# Side-chain recognition between a minibinder and a bacterial DUF1993 protein

The target was a bacterial DUF1993 domain-containing protein, possibly represented here by a single domain.

Target sequence: MLYDLTVVQFSKMLNNLSAILVKGEGFAEAKKIEMSVLLNSRLAPDQFNLTRQVQIACDTAKLAVARLTGQEDSAPKHEDNETTLAELQARIASVVDYLATFTAEDFTGAETRKITHRRWEDKYLTGRDFALEHAIPNIYFHVTTAYAILRHNGVEVGKKDYLGAMPFKS

Starting sequence of the 85-residue helical minibinder: GEPDYEALASGALAELRGLVRELRREGGEEDAKRALEVLEYLQEVFDRAKERGEPNKSLFFLYIRAEQLREVVERLIADAKAANQ

Predicted starting complex, target first:
Amino acid sequence: MLYDLTVVQFSKMLNNLSAILVKGEGFAEAKKIEMSVLLNSRLAPDQFNLTRQVQIACDTAKLAVARLTGQEDSAPKHEDNETTLAELQARIASVVDYLATFTAEDFTGAETRKITHRRWEDKYLTGRDFALEHAIPNIYFHVTTAYAILRHNGVEVGKKDYLGAMPFKS
Amino acid sequence: GEPDYEALASGALAELRGLVRELRREGGEEDAKRALEVLEYLQEVFDRAKERGEPNKSLFFLYIRAEQLREVVERLIADAKAANQ
């Protein structure tokens, strides 16, 4: 079900990203590094920095759910002007809040919905293909890249931080 | 004692999320009126906290979250008005 794969999983991954960023802040404090240095760090000259990775992860989650549910016109806008970790954490929380306003019923018809984008001209994806081929891999790419920027800089984060708590049963 | 501004804001924010769900489905005038009332209440809570010199990270965090839901409410109401024209 797309609700579980998007609203539920994107919220979890964004909260995991928030926790990873907290560890990044702790590392910066311990090393007496200005947090802005980490926020402006990148893996390669042609890739986005940490701030941008977080912003795009948030936008991907927000807009994917809005498009899949036919609610893009009412989606909140974000200005991409954060310069502090506190501002980025507020953006993450606000997107999680937005996702929490949706229910599984809002996804009725989402799999066959025609998803368009300015950059796709007259082409479209079905909601199913959009979720599986574009939105899901896209958010995970940016969360992983944010993780990798911090790990590359020496922050002690690992796969467990990225995956977060597992919903084990007994 | 003094109001727990964080608790008041958190409770109103939770109600506002529920009202956004209702507006998205029904879009009725009663839900719109209530959502705007909750937003006014939230603004009063934040204004009161500011007047008493109690700004803190948690209230700033809640304020930003409330402002984002305000945008959603206002767009849902605007979309409903456009559809009726």

The site ran along a target helix bearing Ala90, Asp97 and Thr101 and extended into loops, from Gly70 to His78 and around Thr103. The binder faced it with its first and third helices. All structures and binding effects described here were computed, and none was measured.

## 1. p.Arg24Tyr

The binder was changed by p.Arg24Tyr, and a large predicted impairment of binding followed. Arg24, on the first helix, had hydrogen-bonded to the target's Gln71 and Thr101 and rested against Phe102. Tyrosine probably could not reproduce arginine's spread of hydrogen-bond donors, although the variant could not be placed reliably.

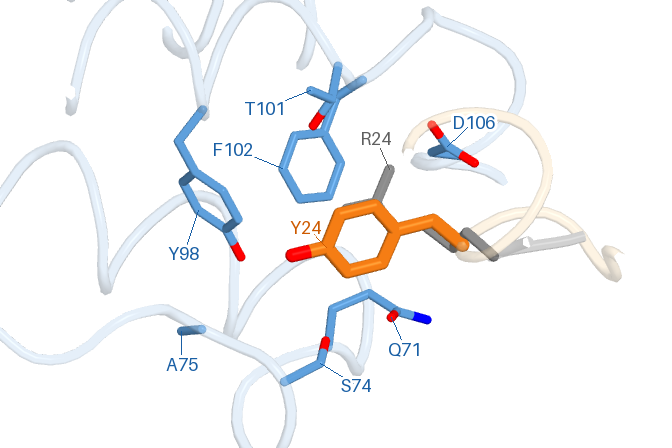
The p.Arg24Tyr variant is overlaid on the earlier pose, with the old side chain gray, the new one orange and target residues, including Gln71, Thr101 and Phe102, blue. Here and below, any dashes link polar atoms that lie close in one sampled model; a bond that most other predictions lack is treated as absent in the text.

## 2. p.Arg75Asp

Per the model, p.Arg75Asp probably impaired recognition severely. Arg75, on the third helix, had lain against the target's Ser74 and Lys77 and hydrogen-bonded to the Ala75 backbone. Aspartate removed a like-charge pairing with Lys77, but reach and hydrogen-bond donation apparently mattered more. Its own contacts remained uncertain.

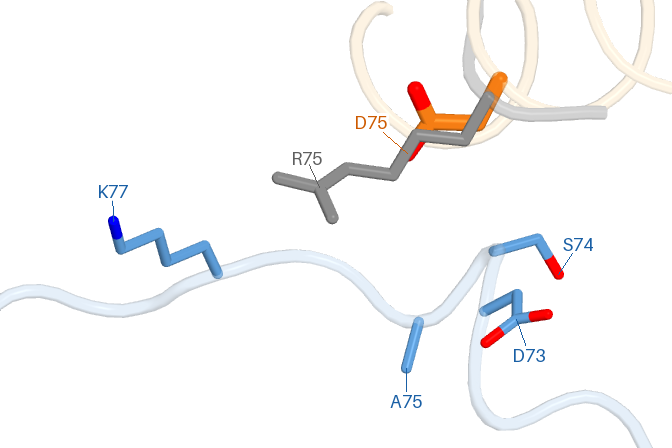
The p.Arg75Asp swap is shown beside target Ser74, Ala75 and Lys77.

## 3. p.Arg24Phe

When p.Arg24Phe was introduced, predicted binding weakened sharply, and no dependable arrangement emerged. A phenyl ring cannot supply arginine's hydrogen bonds to target Gln71 and Thr101. Together with tyrosine, it suggested that aromatic bulk was no substitute for those polar links.

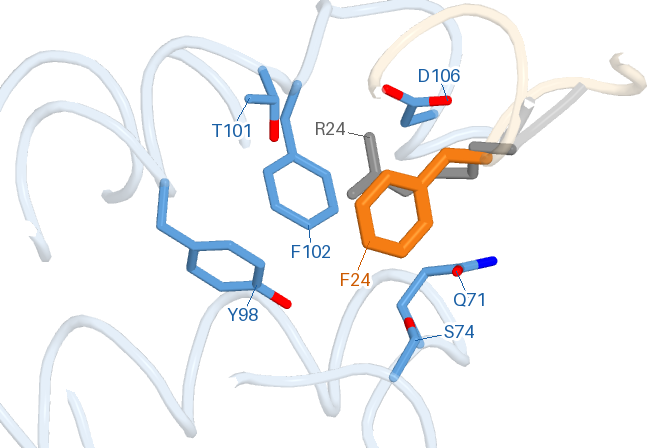
The p.Arg24Phe variant is overlaid on the earlier pose near target Gln71, Thr101 and Phe102.

## 4. p.Arg25Ser

The swap p.Arg25Ser brought a predicted impairment of binding. Arg25 had formed a hydrogen bond with the target's Thr103 and a salt bridge with Glu105. Serine, short and neutral, presumably served this acidic patch poorly, though the variant's placement was unresolved.

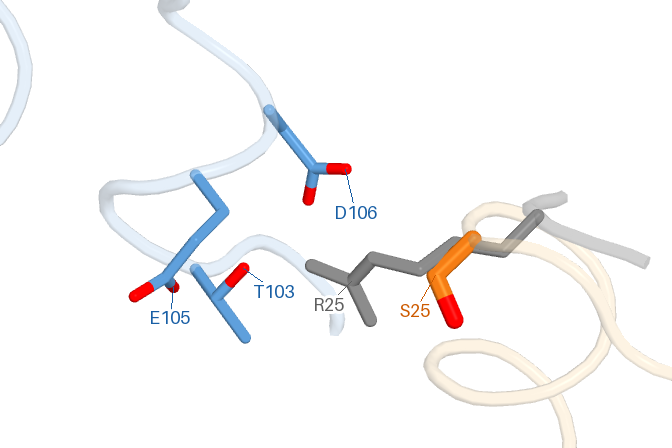
The p.Arg25Ser swap appears with target Thr103, Glu105 and Asp106.

## 5. p.Leu13Tyr

According to the model, p.Leu13Tyr probably damaged recognition heavily. Leu13, on the first helix, had only grazed target Asp97, and the variant yielded no trustworthy complex. The contacts did not explain so large a loss.

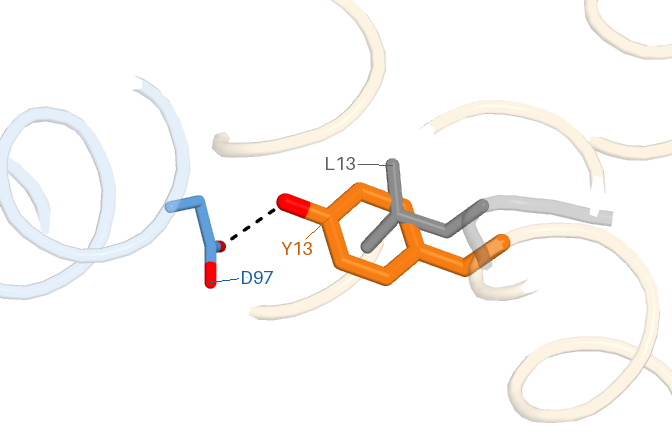
The p.Leu13Tyr swap is drawn beside target Asp97.

## 6. p.Val72Lys

With p.Val72Lys introduced, binding was expected to weaken greatly. Val72, on the third helix, had nestled against the rings of the target's Pro76 and Tyr98. The new geometry was uncertain, but forcing a long, charged side chain into this largely nonpolar contact was a plausible cost.

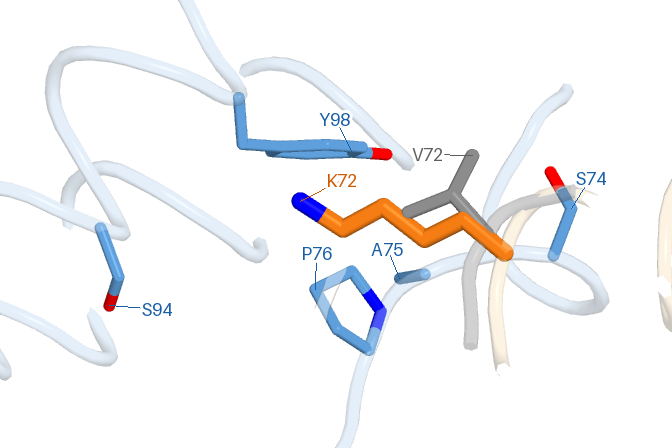
The p.Val72Lys variant is overlaid on the earlier pose near target Pro76 and Tyr98.

## 7. p.Asp79Lys

The binder was changed by p.Asp79Lys, and a predicted enhancement followed. Asp79, late in the third helix, had merely brushed target Ser74. Lysine lay against target Asp73 and formed a salt bridge with it, so its greater length and reversed charge likely explained the gain. This variant replaced the start as the working design.

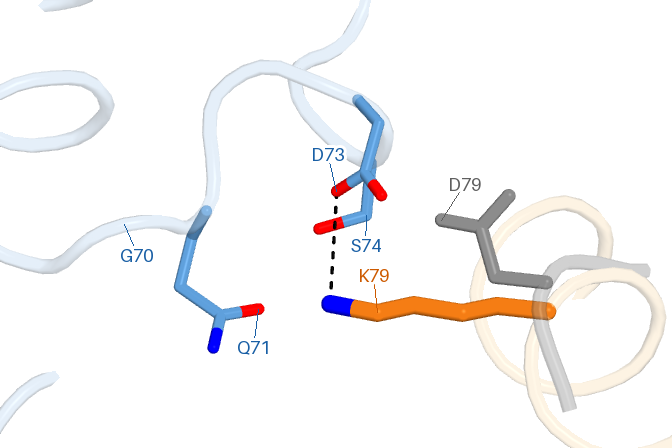
The p.Asp79Lys swap is shown with target Asp73 and Ser74.

## 8. p.Lys79Tyr

Per the model, p.Lys79Tyr probably impaired recognition relative to the new working design. The salt bridge to target Asp73 disappeared, and tyrosine found no lasting partner. Positive charge, more than size, seemed to matter here, and Lys79 stayed.

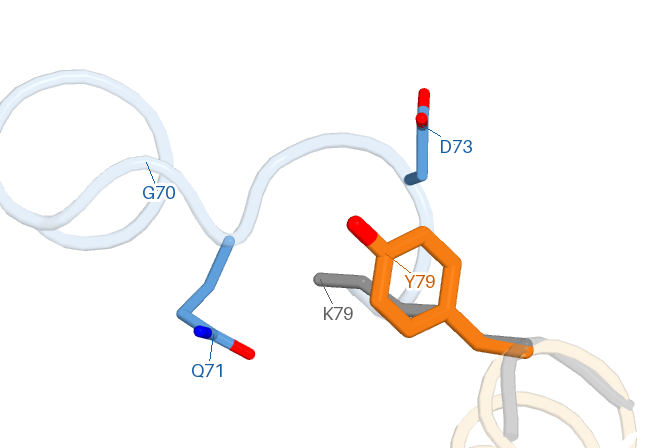
The p.Lys79Tyr swap appears beside target Gly70, Gln71 and Asp73.

## 9. p.Arg17Tyr

When p.Arg17Tyr was introduced, computed binding fell steeply. Arg17, on the first helix, had leaned on the target's Asp97 and Thr101, forming a salt bridge with the aspartate. Loss of that charge pairing was a likely cause, although the variant's bound position was unclear.

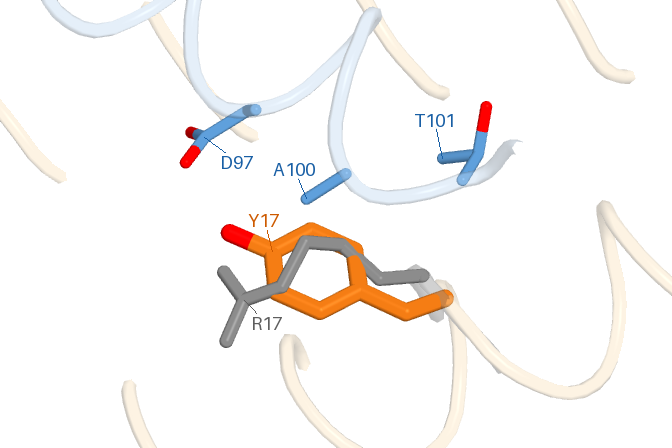
The p.Arg17Tyr swap is drawn with target Asp97, Ala100 and Thr101.

## 10. p.Arg25Ile

This round's swap, p.Arg25Ile, led to a predicted impairment. In the working design, Arg25 hydrogen-bonded to target Thr103 and formed salt bridges with Glu105 and Asp106. Isoleucine kept no persistent contact, consistent with a nonpolar side chain having little to offer an acidic patch.

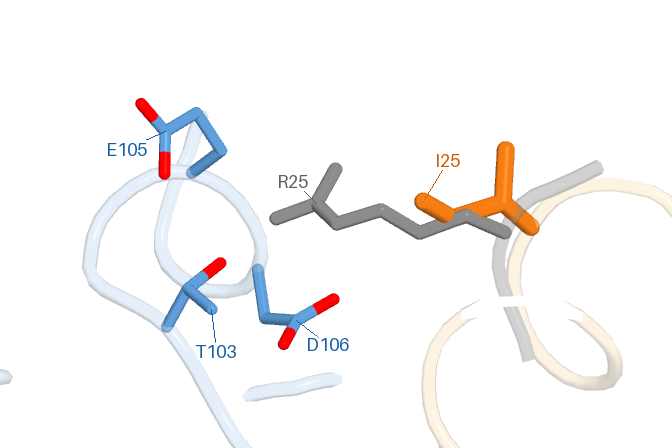
The p.Arg25Ile swap is shown near target Thr103, Glu105 and Asp106.

## 11. p.Phe60Val

In the model, p.Phe60Val probably left recognition about the same. Phe60, on the third helix, had only skimmed the target's Ala86 and Glu87, and valine made no stable contact. Apparently little was at stake, and the working design kept phenylalanine.

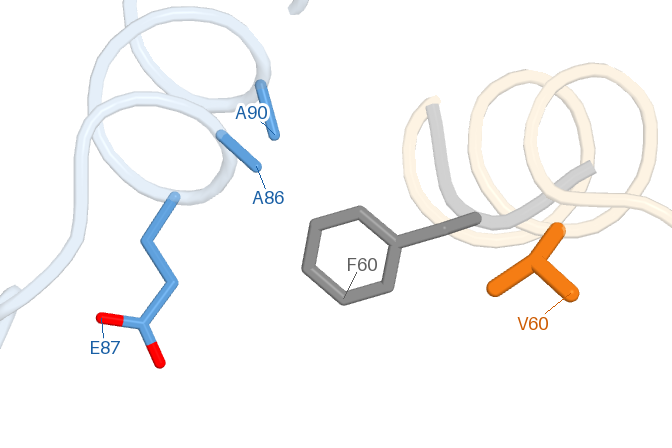
The p.Phe60Val swap appears with target Ala86, Glu87 and Ala90.

## 12. p.Arg25Glu

With p.Arg25Glu introduced, binding was predicted to weaken. Glutamate made only glancing contact with target Thr103, losing arginine's hydrogen bond there and its salt bridges to Glu105 and Asp106. Repulsion may have contributed, but neutral replacements had also fared worse, pointing to the missing arginine interactions as the shared cause.

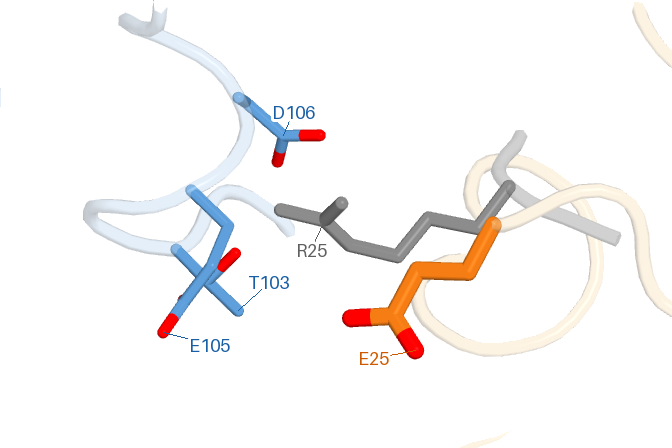
The p.Arg25Glu swap is drawn beside target Thr103, Glu105 and Asp106.

## 13. p.Phe61Val

The binder was changed by p.Phe61Val, and modelled binding improved. Phe61, on the third helix, had covered the target's Ala86, Gln89 and Ala90, whereas valine touched only Ala90. A compact side chain may have sat more comfortably against the target helix, though the contacts alone did not explain the gain. The swap was carried forward.

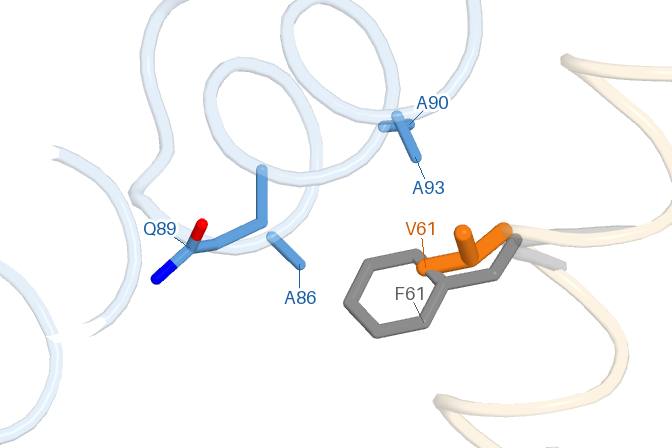
The p.Phe61Val swap is shown against target Ala86, Gln89, Ala90 and Ala93.

## 14. p.Gln68Ser

Per the model, p.Gln68Ser probably enhanced recognition. Gln68, midway along the third helix, had pressed against the target's Pro76, His78 and Ser94 and hydrogen-bonded to His78. Serine scarcely reached them, while the binder's Glu71 gained packing against target Lys77. Removing bulk may have let the neighbouring loop settle better, outweighing the lost hydrogen bond. Ser68 joined the working design.

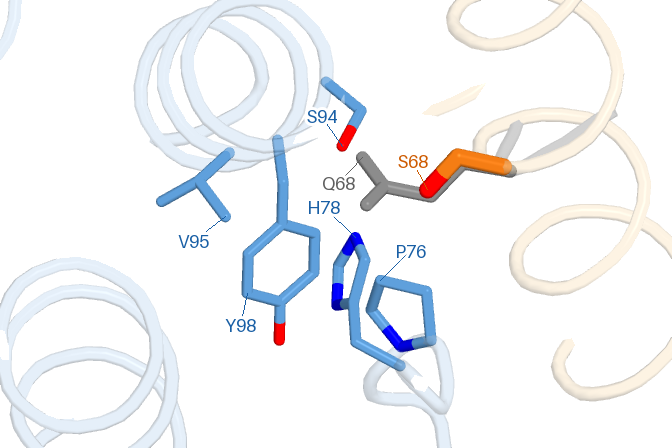
The p.Gln68Ser swap appears among target Pro76, His78 and Ser94.

## 15. p.Arg65Pro

When p.Arg65Pro was introduced, predicted binding weakened greatly. Arg65 had rested on the target's Ala93 and Asp97, with a salt bridge to the latter. Proline touched both, as well as Ser94, and the binder's Ser68 now lay against target Pro76, but the salt bridge was gone. Proline also lacks a backbone amide hydrogen and may have strained the third helix. Arg65 was retained.

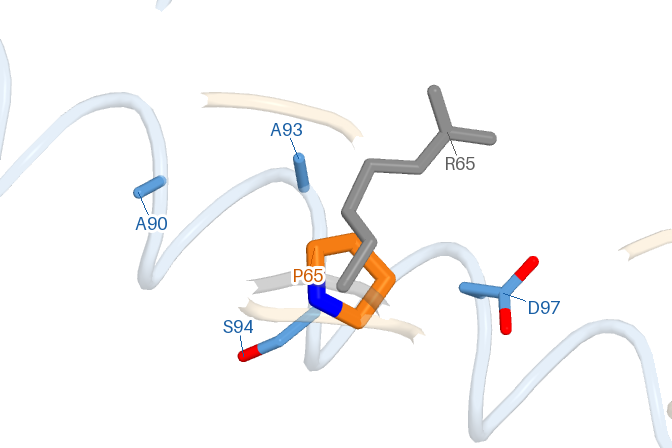
The p.Arg65Pro swap is drawn with target Ala93, Ser94 and Asp97.

## What the predictions favored

The best design carried p.Phe61Val+p.Gln68Ser+p.Asp79Lys. It was predicted to bind far better than the start, with a confidently modelled interface.

Final sequence: GEPDYEALASGALAELRGLVRELRREGGEEDAKRALEVLEYLQEVFDRAKERGEPNKSLFVLYIRAESLREVVERLIAKAKAANQ

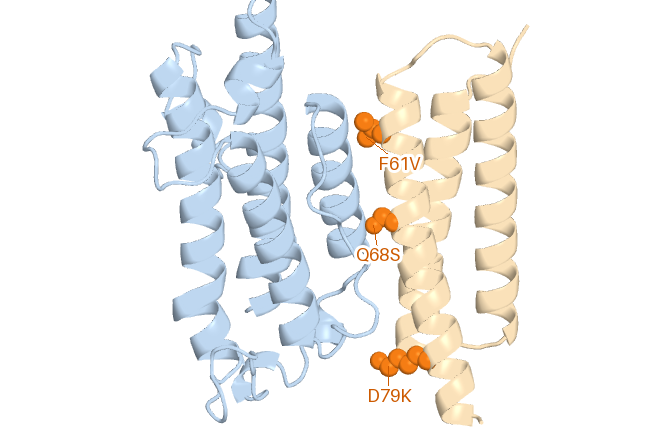
The final complex is shown with the target pale blue, the binder pale orange and the side chains that differ from the start as orange spheres.

The predictions favored long, positively charged binder side chains facing the target's acids and backbone carbonyls. Arg17 and Arg65 paired with target Asp97, and Lys79 with Asp73, while Arg24 and Arg75 hydrogen-bonded to the target backbone at Thr101 and Ala75. Binder Arg25 outperformed every replacement tried, although in the final complex it retained only its hydrogen bond to target Thr103.

Elsewhere the predictions preferred compact binder residues: nonpolar Val61 against target Ala90, nonpolar Val72 against Pro76 and Tyr98, and small Ser68 near His78. They disfavored aromatic replacements at binder positions 13, 17, 24 and 79, loss of arginine at 25 or 75, lysine at 72 and proline at 65. Complementary charge and an uncrowded fit appeared to matter more than sheer extent of contact.